# Shaping a minibinder for a Cohnella peptidase

How can a small protein cover aromatic and aliphatic side chains while also satisfying the polar groups among them? That is the problem posed by this site on a putative papain-like cysteine peptidase from Cohnella. The binder has 64 residues, forming two helices and a tail. All structures and binding effects here come from computation, not experiment.

Target sequence: MRLADIKGDYDGIFSLGWLCLTAIQLERNGLRPFAGPIDFVASYTLPDISRFLRNRGEGFMERGHLRFEHTFGGTHHLVKETAYNVISNHDFFAHQNDPVNLEMYAYVKTKYDRQRARLLERAANGKRLLFVRCGGTFDEVKELRDTLDEFVSHDYNLLHVSETSTKTLKETDWPLARVCSVELPGDHESVWNGNHDYWSYMLSDICYRELD

Starting binder: MFKITDEQMKKIEKDLEKLKKKLKKSKKSGGSSSSSKKKLFFLAALMLYFFLYFLSKGYTFDDD

Predicted complex (target, then binder):
Amino acid sequence: MRLADIKGDYDGIFSLGWLCLTAIQLERNGLRPFAGPIDFVASYTLPDISRFLRNRGEGFMERGHLRFEHTFGGTHHLVKETAYNVISNHDFFAHQNDPVNLEMYAYVKTKYDRQRARLLERAANGKRLLFVRCGGTFDEVKELRDTLDEFVSHDYNLLHVSETSTKTLKETDWPLARVCSVELPGDHESVWNGNHDYWSYMLSDICYRELD
Amino acid sequence: MFKITDEQMKKIEKDLEKLKKKLKKSKKSGGSSSSSKKKLFFLAALMLYFFLYFLSKGYTFDDD
């Protein structure tokens, strides 16, 4: 699919990672109507996200799956979620939580459960959904698309963004139904700062709207 | 909205530079599971830095 093919109205828009970049760019463009459970966790392997969707997020952020890793900047604990191999990096403030006890666990779990429930509700009942993913190989994105075909009850599209050596935005011709794949400049400055206009271009004429 | 001080941001930047140096050393030592854990950890810390950076620019990220 081309960028022109994914334009129009959606009644759900979700980031599928890989880092918080995707969620940030959706927010910057006014296209983050809901918080999703993947928005602000560090997830490197796309197959683990596909497994999350197949399992409907079962076991995500359960207490027995949480392992303290490090306290960063004296402000935040980095906590690994071992069921899906993600890191929570902003949920557990160091001034509120002992690394062993994680006193705010119940609040954090309730938040992730609410976000998961919203994703599942939209997947079951949404008329047209947009999923956005940065990263993943062709074969990994093919697995994700096959997973989304089973996960979503109605219509959807997947916007996939690769960070490559390209100097400008480049649409690709990946032979995957429902997938629009785009390359953006992948150097560190471009990824976090310089690509804002490319993201606005990719997301232009996409709107969140409740649909009947 | 979370507010982070300039001093906290500087401390985070300093910790990121330390981890970047450790990751570079691990790559020269070979591909151990310790190296993979350090890469994951560095990227999670970098994500936290940019999350806090965007908060400092006035962005808000609703949990709902």

## Along helix 2

Q: What does L48G do in the middle of the binder's second helix?

A: Predicted binding is reduced, so the starting design stays. Binder L48 nestles among target F72, H76, N89 and H90, whereas the glycine variant cannot be placed reliably. Losing the side chain probably leaves a gap, and glycine may also loosen the helix.

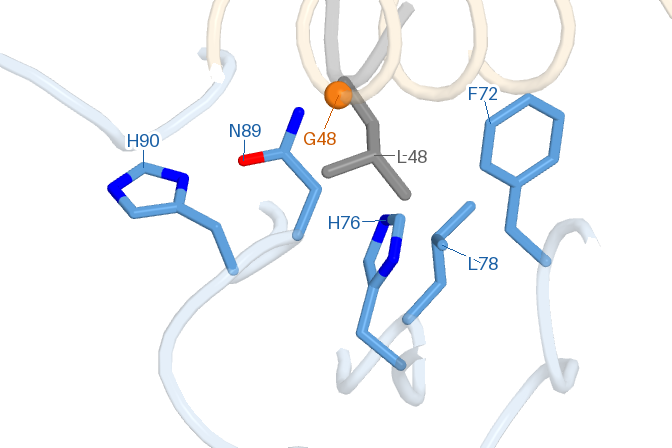
L48G, with the old side chain in gray, the new residue in orange and target F72, H76, L78, N89 and H90 in blue. Throughout, dashed lines are the polar contacts of just the one model drawn; the text goes by what most predictions agree on, which may be fewer bonds.

Q: What about the neighbouring edit, M47S?

A: It is predicted to be helpful and gives the best design so far. Methionine touches target L19, C20, F40, V41, A42 and N89. Serine keeps L19, meets W192 and hydrogen-bonds to the C20 backbone, while binder K37 gains a salt bridge to target E69. A smaller residue may let the helix settle more comfortably.

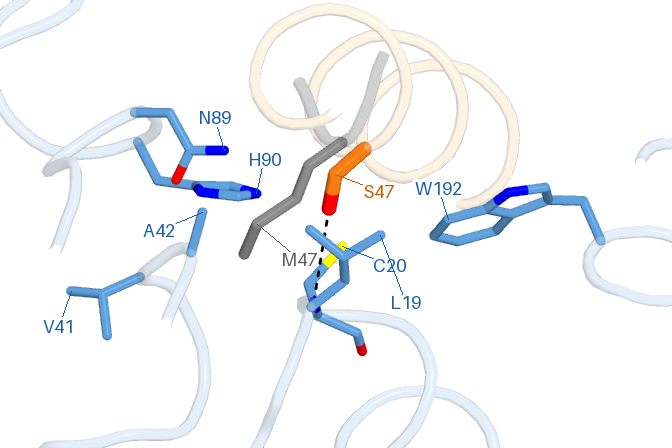
M47S beside target L19, C20, A42, N89 and W192.

Q: How does F41I fare, earlier in the same helix?

A: Predicted binding is improved, and the edit is kept. Isoleucine retains the ring's contacts with target E69 and H70 but gives up L78, and binder I12 now reaches target T75. The contacts offer no clear reason for the gain.

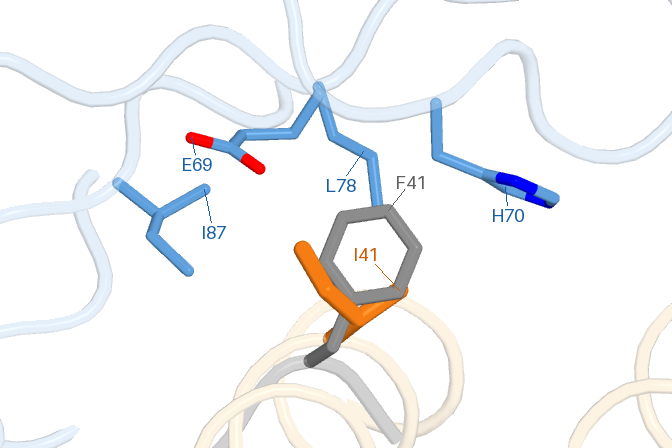
F41I with target E69, H70, L78 and I87.

## Helix 1 beside target F72

Q: What happens with L16Q?

A: The edit is predicted to be harmful and is dropped. Both side chains lie against target F72, but a polar amide is probably a poorer partner for that ring. Elsewhere, binder D15 gains a hydrogen bond to target H70, and binder S47 loses target W192.

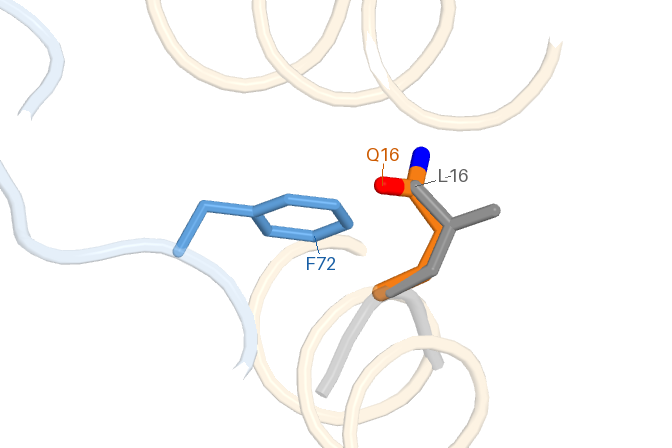
L16Q next to target F72.

Q: And D15Y, one position earlier?

A: Predicted binding is reduced, so aspartate stays. Tyrosine still touches target F72 and G73 and adds packing and a hydrogen bond with H70, but forfeits the bond to the G73 backbone. Binder L19 also loses target H70 and F72, and binder L40 its backbone hydrogen bond to target Y44. The bulky ring may displace its neighbours.

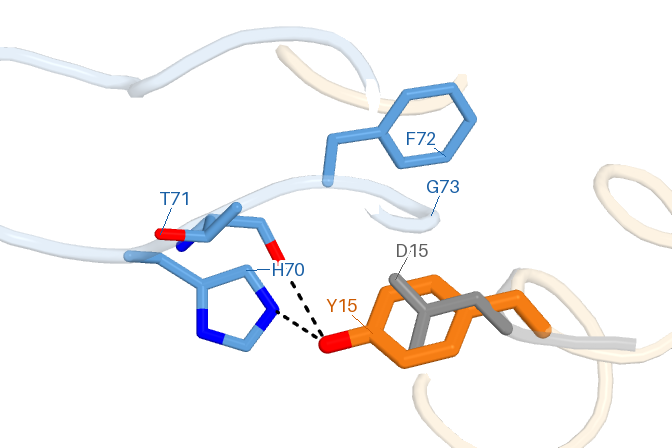
D15Y with target H70, T71, F72 and G73.

Q: What does tyrosine do a turn away, in I12Y?

A: Here predicted binding is improved, and this variant becomes the best design so far. Like isoleucine, tyrosine covers target F72, G73 and T75, and it adds a hydrogen bond to T75. That pairing of a broad surface with a polar group plausibly explains the gain.

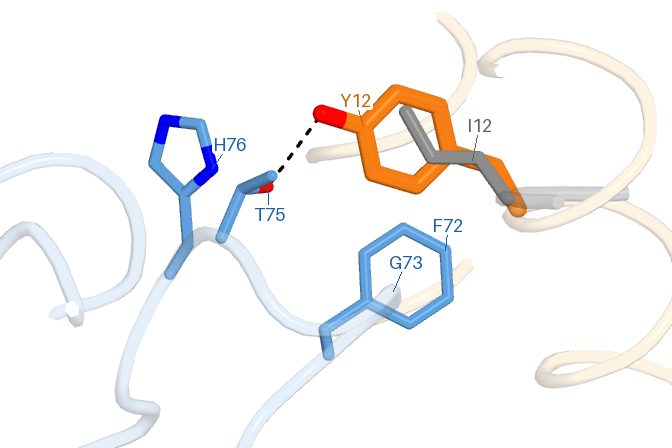
I12Y against target F72, G73, T75 and H76.

## Across the helices and tail

Q: What comes of combining D15E/L48V/F61W?

A: The combination is predicted to be harmful and is set aside. Binder E15 keeps the bond to the target G73 backbone but lacks the one D15 now makes to target H70. Binder V48 has the same partners as leucine, though valine is shorter and less suited to helices. In the tail, W61 adds target A23 and R32. No single edit can be blamed.

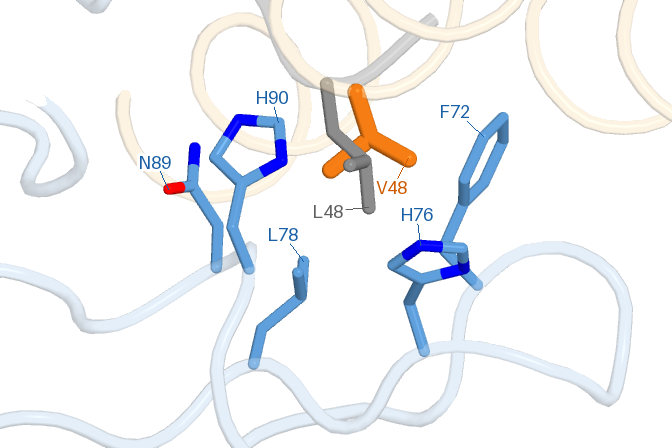
L48V among target F72, H76, L78, N89 and H90.

Q: What follows when F50G removes a ring from helix 2?

A: Predicted binding is improved, and the edit is carried forward. Phenylalanine rests on target W192, while glycine only grazes H188 and W192. Binder S47 trades target L19 and its bond to C20 for W18, and binder K39 meets target Y44. Removing bulk may allow the helix to reseat.

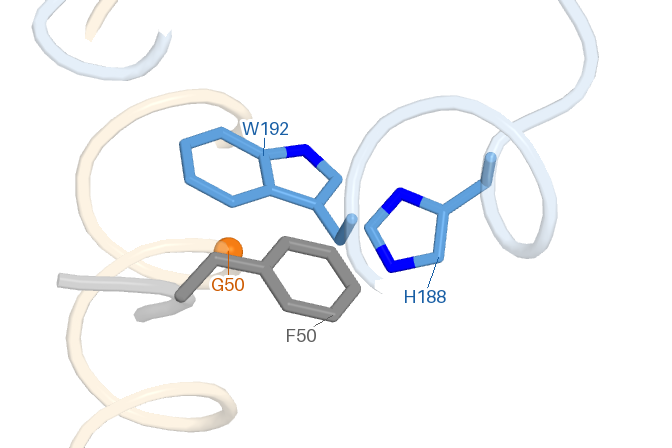
F50G near target H188 and W192.

Q: What is the effect of T60S in the tail?

A: It is predicted to be harmless, with no clear gain, so threonine stays. Neither residue makes lasting contact with the target, which probably explains the indifference.

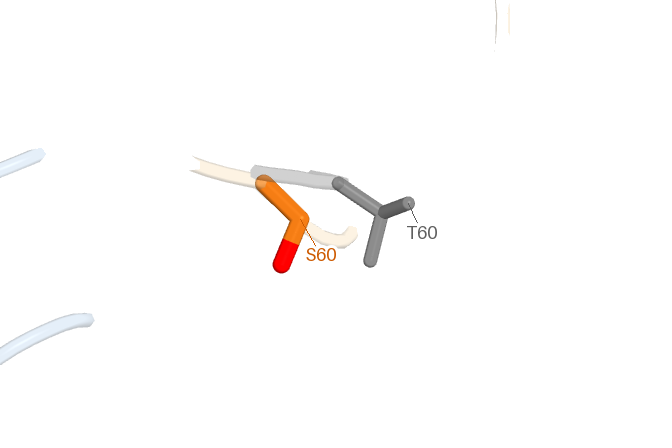
T60S, with no target residue near enough to draw.

Q: How does Y12W compare, back in helix 1?

A: Predicted binding is essentially unchanged, and tyrosine is retained. Tryptophan also covers target F72, G73 and T75 and hydrogen-bonds to T75, so the two rings appear to do the same job.

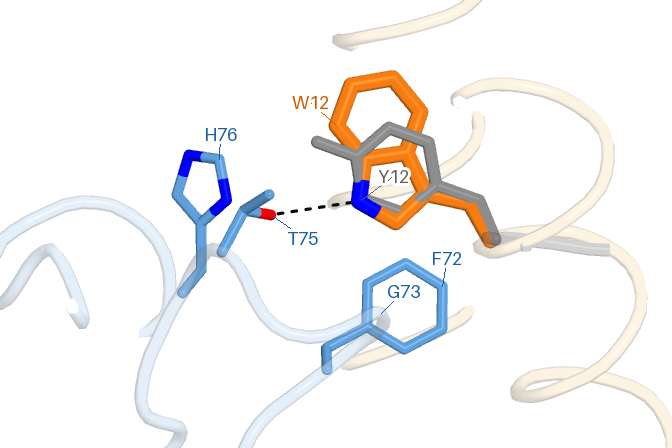
Y12W against target F72, G73, T75 and H76.

## Facing target I87 and N89

Q: What does A44Y do in helix 2?

A: Predicted binding is sharply reduced, and the edit is discarded. Binder A44 sits against target I87, with a backbone hydrogen bond to target N89. With tyrosine, no dependable bound arrangement emerges, suggesting that a ring has no room here.

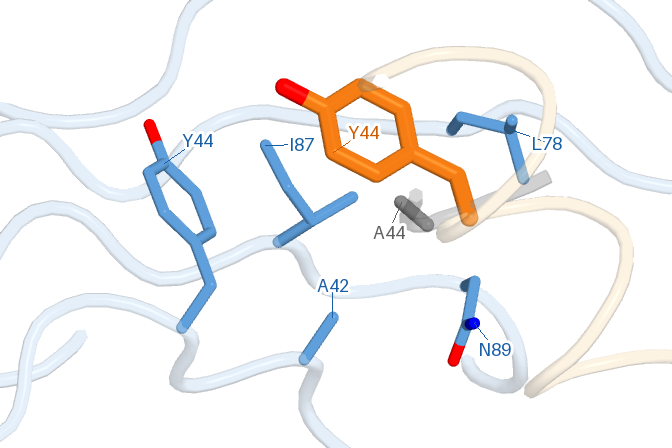
Binder A44Y with target A42, Y44, L78, I87 and N89.

Q: And A44T at the same position?

A: This too is predicted to be very harmful, so alanine stays. Threonine touches target L78, I87 and N89, but the backbone hydrogen bond disappears. Even a modest, branched side chain may prevent the close approach that alanine allows.

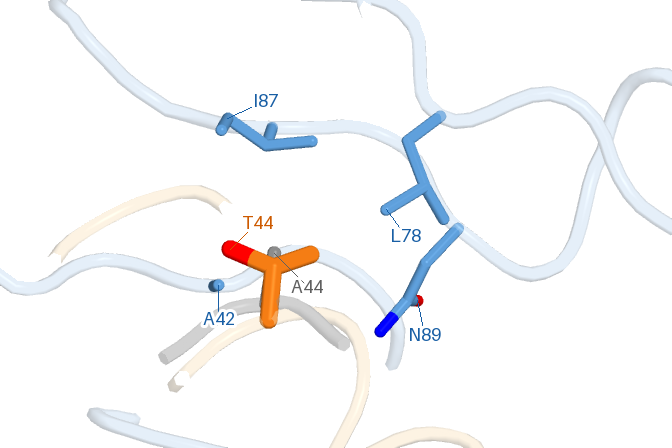
A44T with target A42, L78, I87 and N89.

## The tail and the charged edges

Q: How does the variant F54L/D62N/D63I fare?

A: Predicted binding is improved, and all three edits are kept. Binder L54 holds on to target I24 and exchanges R28 for W192. Binder N62 adds a backbone hydrogen bond with target E27 to the one with R32. Binder I63 still touches target F40, loses the salt bridge to K111 and gains a backbone bond to R32. Shedding negative charge near target E27 may help, but the edits' contributions cannot be separated.

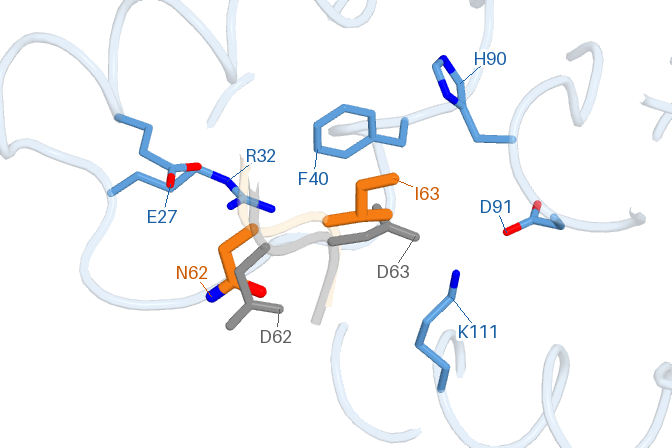
D62N and D63I with target E27, R32, F40 and K111.

Q: What results from K37R/L40A/Y59E?

A: Predicted binding is about unchanged, and the edits are not adopted. Binder R37 preserves the salt bridge to target E69 but approaches the like-charged R67. Binder A40 still touches target Y44. Binder E59 forms a salt bridge with target R28, which tyrosine only brushes. Gains and losses may cancel, or each may be small.

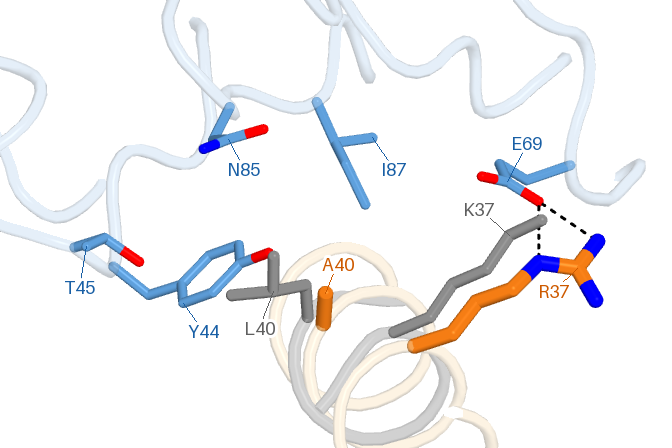
K37R and L40A with target Y44, T45, E69, N85 and I87.

Q: What does S29K do in helix 1?

A: The edit is predicted to be harmless but brings no evident benefit, so serine remains. Neither side chain engages the target steadily, and the added charge apparently finds no partner.

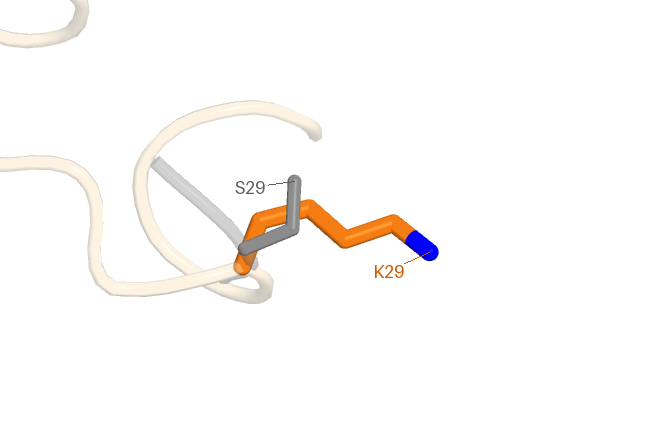
S29K, with no target residue within drawing range.

## The whole interface

The best design overall carries I12Y/F41I/M47S/F50G/F54L/D62N/D63I, and its predicted binding is greatly improved over the start, with a confidently modelled interface.

Final binder: MFKITDEQMKKYEKDLEKLKKKLKKSKKSGGSSSSSKKKLIFLAALSLYGFLYLLSKGYTFNID

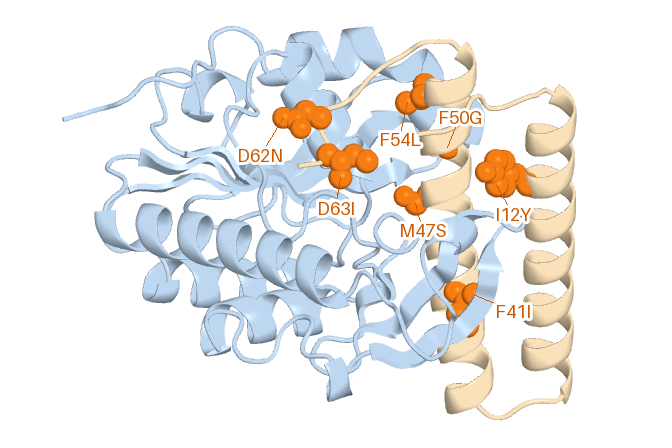
The final complex, with the target in pale blue, the binder in pale orange and side chains that differ from the start as orange spheres.

The predictions favor a second helix that lies close to the target. It wants alanine at binder position 44, against target I87 and N89, and leucine at 48, among target F72, H76, N89 and H90. Small residues are preferred at binder positions 47 and 50, and isoleucine over phenylalanine at 41. Binder L43, F51 and L52 add hydrophobic contacts, though no variant tests them.

On helix 1, the predictions favor a hydrogen-bonding aromatic at position 12 for target T75, aspartate at 15 for target H70 and the G73 backbone, and leucine at 16 for target F72. Binder L54, N62 and I63 are favored as a set, while binder K37 and D64 pair with target E69 and R114. The edits to avoid, by these predictions, are glycine at 48, tyrosine at 15, glutamine at 16 and, above all, added bulk at 44.